# Fitting a nanobody to a mycobacterial regulator

A tyrosine, able both to pack with its ring and to hydrogen-bond with its hydroxyl, sat on a helix at the heart of this site. It belonged to our target, a regulator of polyketide synthase expression from Mycobacteriaceae.

Target sequence: MLGKAYGPDRLHDLVHPGIVGLIEQRRDDLLRTLETYLANGGDVRRTSEELFLHRSTLYYRLEKLTEAVGGDLSDGETRFELMLSLRLARLAGLYHPDSTDV

Starting nanobody: DVQLVESGGGLVQPGGSLRLSCAASESISPTKLMAWYRQGPGEQRELVAVILSSGIIDYADSVKGRFTISRDNAKNMVYLLMSNLRPEDTAVYYCNRYGEEPWGQGTQVTVSS

Predicted complex (target, then binder):
Amino acid sequence: MLGKAYGPDRLHDLVHPGIVGLIEQRRDDLLRTLETYLANGGDVRRTSEELFLHRSTLYYRLEKLTEAVGGDLSDGETRFELMLSLRLARLAGLYHPDSTDV
Amino acid sequence: DVQLVESGGGLVQPGGSLRLSCAASESISPTKLMAWYRQGPGEQRELVAVILSSGIIDYADSVKGRFTISRDNAKNMVYLLMSNLRPEDTAVYYCNRYGEEPWGQGTQVTVSS
Repeated sequence: MLGKAYGPDRLHDLVHPGIVGLIEQRRDDLLRTLETYLANGGDVRRTSEELFLHRSTLYYRLEKLTEAVGGDLSDGETRFELMLSLRLARLAGLYHPDSTDV
Repeated sequence: DVQLVESGGGLVQPGGSLRLSCAASESISPTKLMAWYRQGPGEQRELVAVILSSGIIDYADSVKGRFTISRDNAKNMVYLLMSNLRPEDTAVYYCNRYGEEPWGQGTQVTVSS
């Protein structure tokens, strides 16, 4: 139960600000898209197939994600920091990537 | 209206390489998402490669591993490096902001032995 040790105020200290913003805006669609993209190593084709999205919808979401995180999603350090942030958010119960509403 | 001008096409033998360029006609930066398309004789225009403002890149399966899209934001240029060219790559190549009108004149690539 990491949520007890990492309440919302402590989360802001540990998680990328862009991820915090997406959580606060309840953009689970973008968070799920980002996590899937990162888990597939940046493979756009696999990501679109896994999410059941047309490529154009995925491009749009990736552009919105870039705006939200303020960084280069193709950069390895950025990818690592974002994946760590998503894992922490999931462990804290603030984000649920396995929704059947995809 | 921002216009994009394609160049760098030509005649090349199979296995050869070409580099296509796309420049803004009025020194206006390209938009966030840029793409290369191609249209072969009697065919519909198809997406070849896309590069997002984030640097994320995607390719059509037919060209993956052979073509490389890149951009130089300082120069307002987008490039398509085509390697190991095949006769089926023969087409007019267009750069565009993901399918938006109007389309430029394009640049002809002909791969023939």

Nothing here was measured: the structures were predicted, and each outcome came from comparing computed assessments of the interfaces. Numbering runs sequentially along each chain, without an antibody scheme.

That tyrosine, the target's Tyr59, began surrounded by the binder's Leu33, Leu47, Val50, Leu52, Asp58 and Tyr98. Each new design mutated the best nanobody so far, the working design, and was compared with it.

## 1. Position 54

With threonine in place of Ser54, the modelled interaction got weaker. This CDR2 serine had rested against the target's Thr66. The variant could not be placed confidently, leaving the cause unclear, and we kept the starting design.

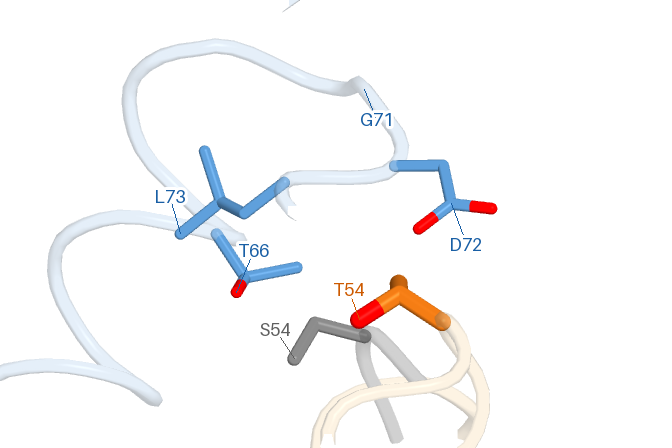
Threonine in place of Ser54 near the target's Thr66 and Asp72, with the old side chain gray, the new one orange and target residues blue. Throughout, dashed lines are the polar contacts of just the one model drawn; the text follows the consensus of the predictions, so the two can differ.

## 2. Positions 58 and 98

Leucine in place of Asp58 and methionine in place of Tyr98 weakened the modelled interaction and were dropped. The CDR2 aspartate had formed a salt bridge with the target's Arg55 and a hydrogen bond with its Tyr59, while the CDR3 tyrosine lay against the target's Ser56 and Tyr59. No reliable pose emerged, and either loss could have mattered.

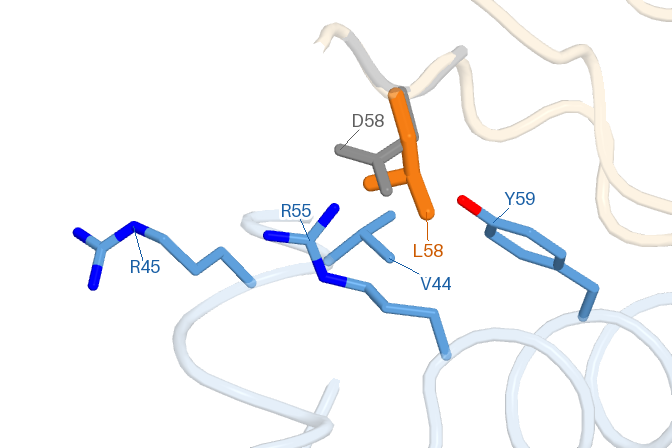
Leucine in place of Asp58, laid onto the earlier pose beside the target's Arg55 and Tyr59.

## 3. Positions 53 and 55

Histidine in place of Ser53, with serine in place of Gly55, made the modelled interaction far stronger. Position 53 traded hydrogen bonds with the target's Glu63 for packing against its Asp72. Where glycine had made no lasting contact, serine hydrogen-bonded to the target's Asp72 and Ser74, and the binder's Asp61 gained a salt bridge to the target's Arg45.

CDR2 had apparently found a polar foothold on this target loop, though the credit belonged to the pair. Both mutations entered the working design.

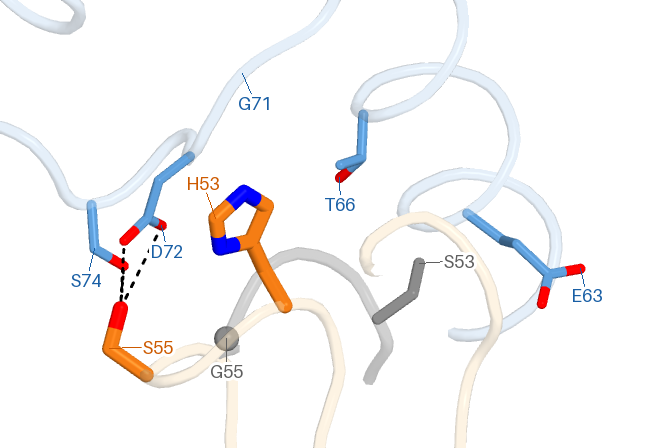
Histidine in place of Ser53 and serine in place of Gly55, with the target's Glu63, Asp72 and Ser74.

## 4. Position 55

Aspartate in place of Ser55 left the modelled interaction much weaker, so the serine stayed. Its hydrogen bonds to the target's Asp72 and Ser74 gave way to an uncertain pose. A negative charge so near the target's Asp72 and Asp75 was probably repelled.

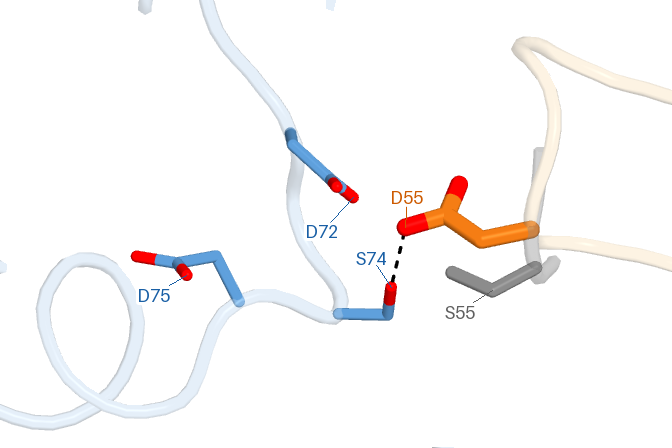
Aspartate in place of Ser55 beside the target's Asp72, Ser74 and Asp75.

## 5. Positions 31 and 54

With serine in place of Thr31 and threonine in place of Ser54, the modelled interaction grew stronger, and both were kept. Position 31, in CDR1, still lay against the target's Thr66 and Glu67, and position 54 still only grazed its Asp72. The binder's Leu33 gained packing on the target's Glu63, but these contacts explained little. The same threonine had hurt in design 1, so its context may have mattered.

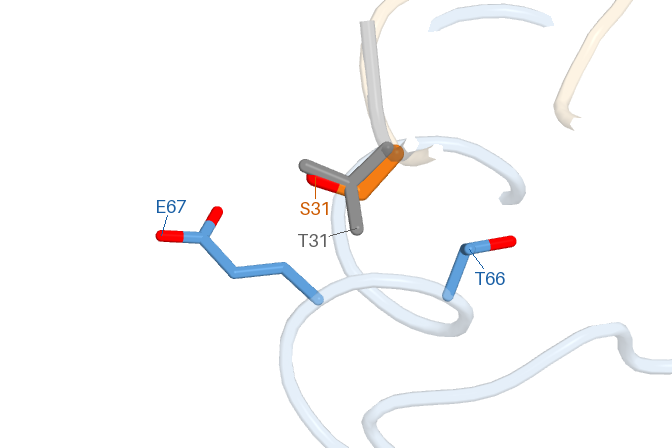
Serine in place of Thr31, with the target's Thr66 and Glu67.

## 6. Positions 52 and 98

Serine in place of Leu52 and glutamate in place of Tyr98 sharply weakened the modelled interaction and were discarded. The leucine had covered the target's Leu62, Glu63 and Thr66, and the tyrosine its Tyr59. No trustworthy pose remained, plausibly because the replacements offered less nonpolar surface.

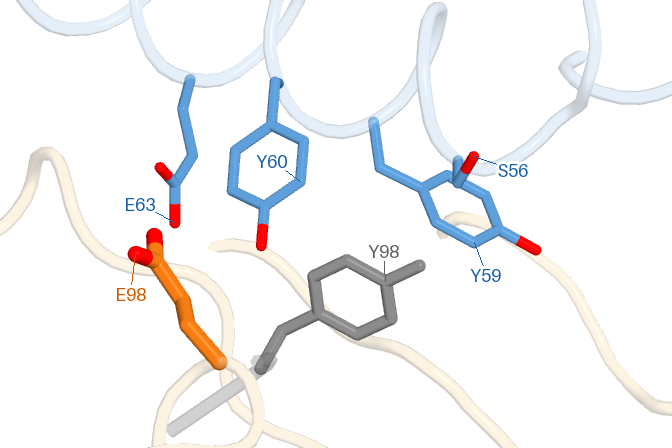
Glutamate in place of Tyr98, laid onto the earlier pose near the target's Ser56 and Tyr59.

## 7. Position 52

Isoleucine in place of Leu52 strengthened the modelled interaction and joined the working design. It met the same target residues, Leu62, Glu63 and Thr66, while the binder's His53 gained contact with that threonine. Branching closer to the backbone may have fitted the helix better.

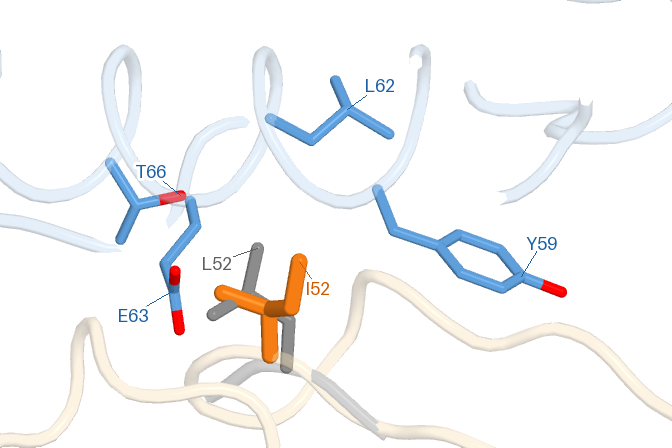
Isoleucine in place of Leu52, with the target's Leu62, Glu63 and Thr66.

## 8. Position 31

With leucine in place of Ser31, the modelled interaction became weaker. The larger side chain reached beyond the target's Thr66 and Glu67 to its Gly70 and Gly71, and the binder's Lys32 gained a salt bridge to that glutamate. However, the binder's His53 lost contact with the target's Thr66, perhaps crowded out. We retained the serine.

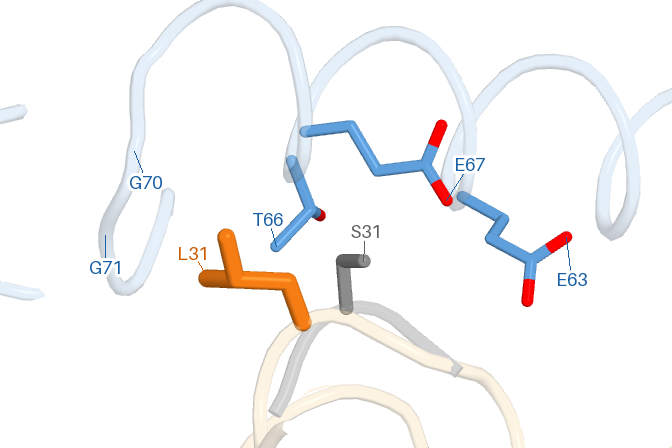
Leucine in place of Ser31, with the target's Thr66, Glu67, Gly70 and Gly71.

## 9. Positions 31 and 98

Aspartate in place of both Ser31 and Tyr98 gave a weaker modelled interaction, and neither was kept. Position 31 held its contacts but now set an acid against the target's Glu67, while position 98 let go of the target's Tyr59. Repulsion, lost packing or both may have outweighed a new salt bridge between the binder's Asp61 and the target's Arg55.

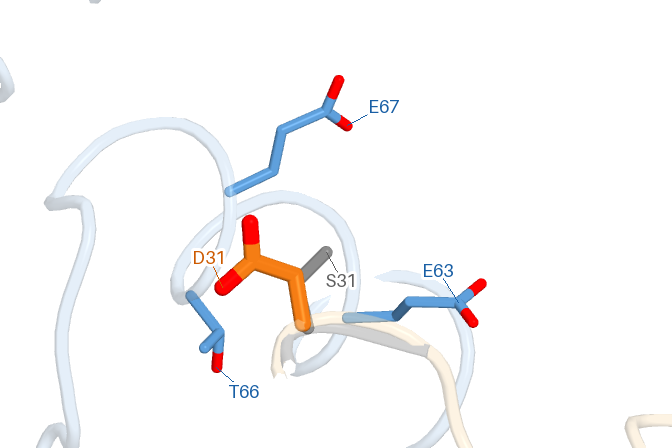
Aspartate in place of Ser31 near the target's Glu63, Thr66 and Glu67.

## 10. Positions 33 and 57

Proline in place of Leu33 and valine in place of Ile57 produced a stronger modelled interaction, and both went forward. The leucine had touched the target's Tyr59 and made a backbone hydrogen bond to its Glu63; proline simply packed on that glutamate. The binder's Ile52 shifted its contacts from the target's Glu63 and Thr66 to its Tyr59, while position 57 still only brushed the target's Val44. Proline may have stiffened CDR1, but it was not tried alone.

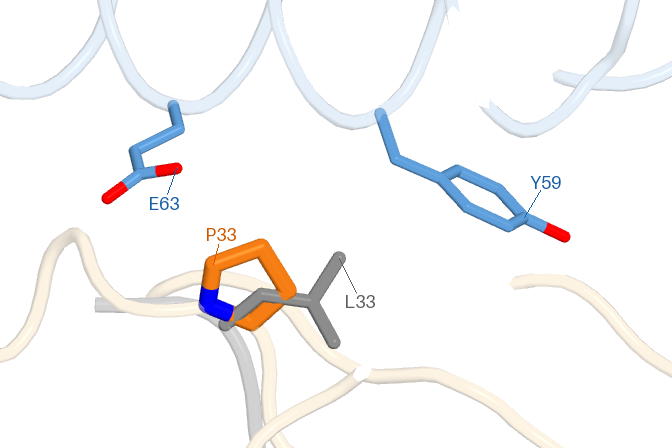
Proline in place of Leu33, with the target's Tyr59 and Glu63.

## 11. Positions 55 and 57

Lysine in place of Ser55 and isoleucine in place of Val57 left the modelled interaction essentially unchanged, so the working design stood. Like serine, lysine hydrogen-bonded to the target's Asp72, though through its backbone, and it added a salt bridge to the target's Asp75. Position 57 stayed marginal. The binder's Ile52 lost the target's Tyr59, possibly offsetting the gains.

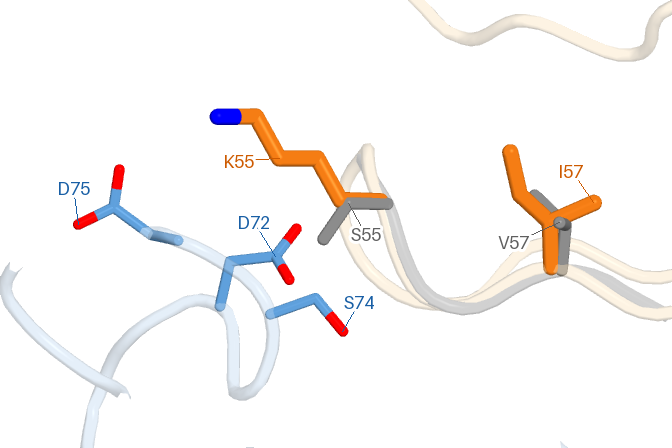
Lysine in place of Ser55 and isoleucine in place of Val57, with the target's Asp72, Ser74 and Asp75.

## 12. Positions 55 and 56

Isoleucine in place of Ser55 and valine in place of Ile56 made the modelled interaction weaker and were set aside. Position 55 still reached the target's Asp72 through a backbone hydrogen bond. The shorter valine kept the target's Tyr37 but lost its Leu73, and the binder's Ile52 again left the target's Tyr59. Thinner nonpolar packing was one plausible cause.

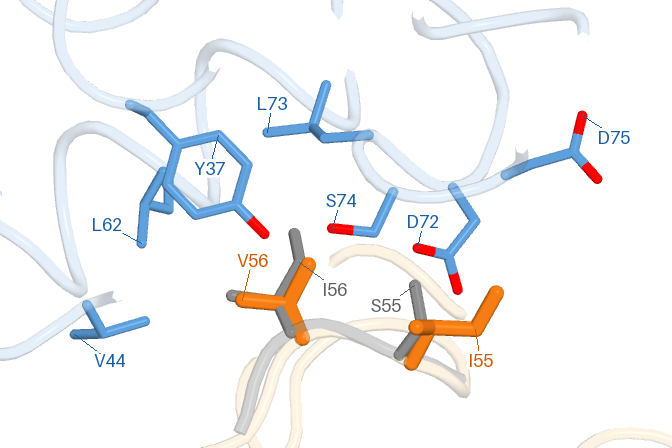
Isoleucine in place of Ser55 and valine in place of Ile56, with the target's Tyr37, Asp72 and Leu73.

## 13. Positions 52 and 98

With leucine in place of Ile52 and proline in place of Tyr98, the modelled interaction got far weaker, and we kept neither. Both original side chains had pressed on the target's Tyr59. Disturbing them together may explain why the variant found no convincing pose.

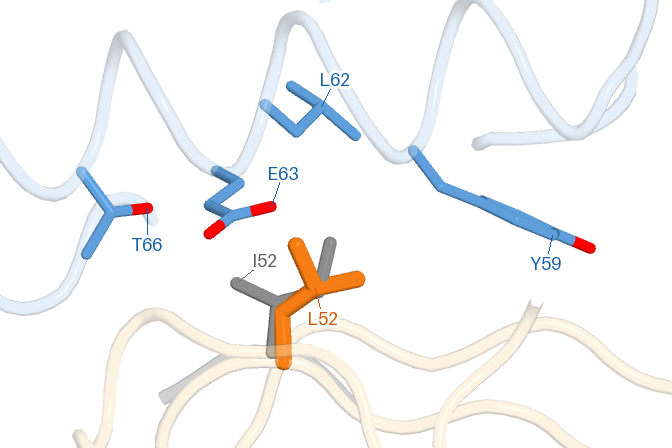
Leucine in place of Ile52, with the target's Tyr59 and Leu62.

## 14. Positions 52 and 53

Leucine in place of Ile52 and serine in place of His53 greatly weakened the modelled interaction and were rejected. Leucine preserved the contacts with the target's Tyr59 and Leu62. Serine hydrogen-bonded to the target's Asp72 but lacked the histidine's packing on its Thr66 and Gly71, and the binder's Ser55 lost its bond to that aspartate. The missing ring probably contributed, although leucine had also been the poorer choice in design 7.

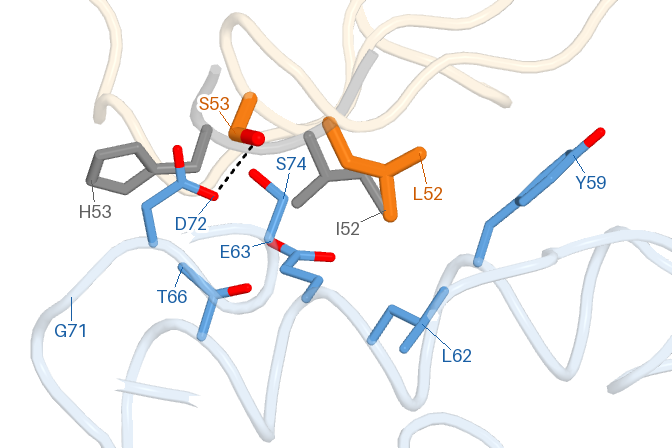
Leucine in place of Ile52 and serine in place of His53, with the target's Tyr59, Leu62, Thr66 and Asp72.

## 15. Position 58

Leucine in place of Asp58, on its own, made the modelled interaction much weaker, with no dependable pose. Leucine could supply neither the salt bridge to the target's Arg55 nor the hydrogen bond to its Tyr59, suggesting that these anchored the binder. The aspartate stayed.

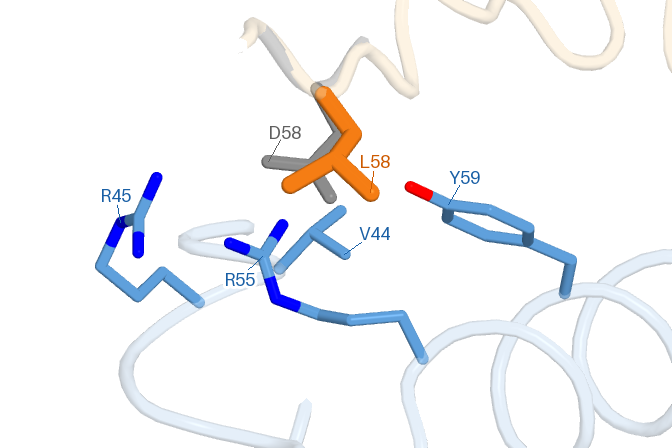
Leucine in place of Asp58, laid onto the earlier pose among the target's Val44, Arg55 and Tyr59.

## 16. Positions 32 and 58

Tyrosine in place of Lys32 and isoleucine in place of Asp58 yielded a far weaker modelled interaction and were not adopted. The lysine had scarcely touched the target's Glu63, so losing the aspartate's polar bonds seemed the likelier cause, though the pose was too uncertain to tell.

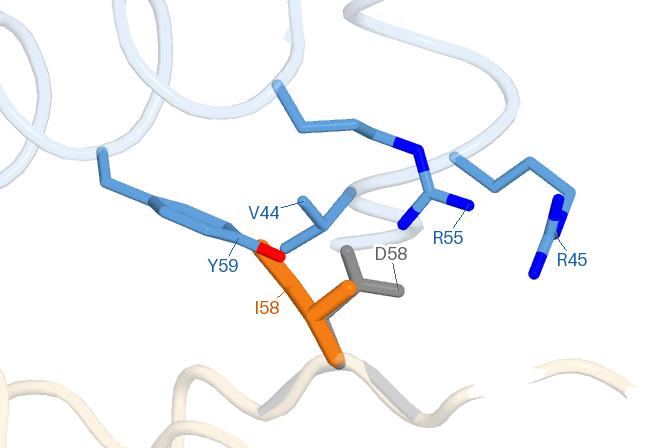
Isoleucine in place of Asp58, laid onto the earlier pose beside the target's Arg55 and Tyr59.

## What the predictions favored

Design 10 was the best overall, with a confidently modelled interface and a predicted interaction far stronger than the start's.

Final nanobody: DVQLVESGGGLVQPGGSLRLSCAASESISPSKPMAWYRQGPGEQRELVAVIIHTSIVDYADSVKGRFTISRDNAKNMVYLLMSNLRPEDTAVYYCNRYGEEPWGQGTQVTVSS

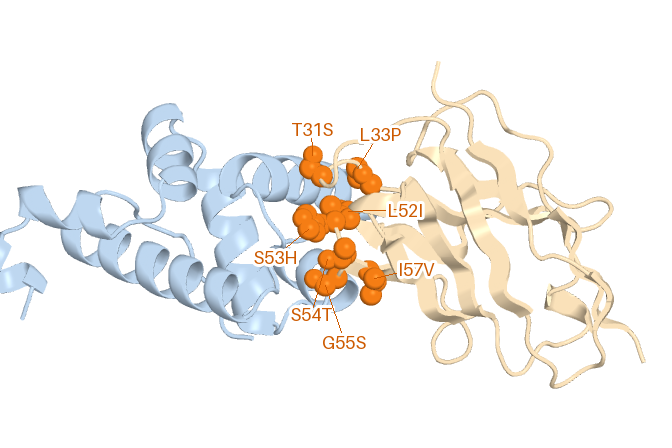
The whole final complex, with the target pale blue, the binder pale orange and side chains differing from the start as orange spheres.

CDR2 carried most of the interface. The predictions favored a binder with aspartate at 58 to engage the target's Arg55 and Tyr59, and with Val50, Ile52 and Tyr98 packed around that tyrosine, although Tyr98 was never changed alone. They also favored the binder's Ile56 reaching the target's Tyr37 and Leu73.

Around the target's Asp72, the preferred arrangement was histidine at binder position 53 with hydrogen-bonding threonine and serine at 54 and 55; lysine at 55 appeared tolerable. In CDR1, compact Ser31 and Pro33 came through, each as part of a pair.

The predictions argued against nonpolar side chains at binder position 58, bulk at 31, and acid facing the target's acidic patches, most clearly at 55.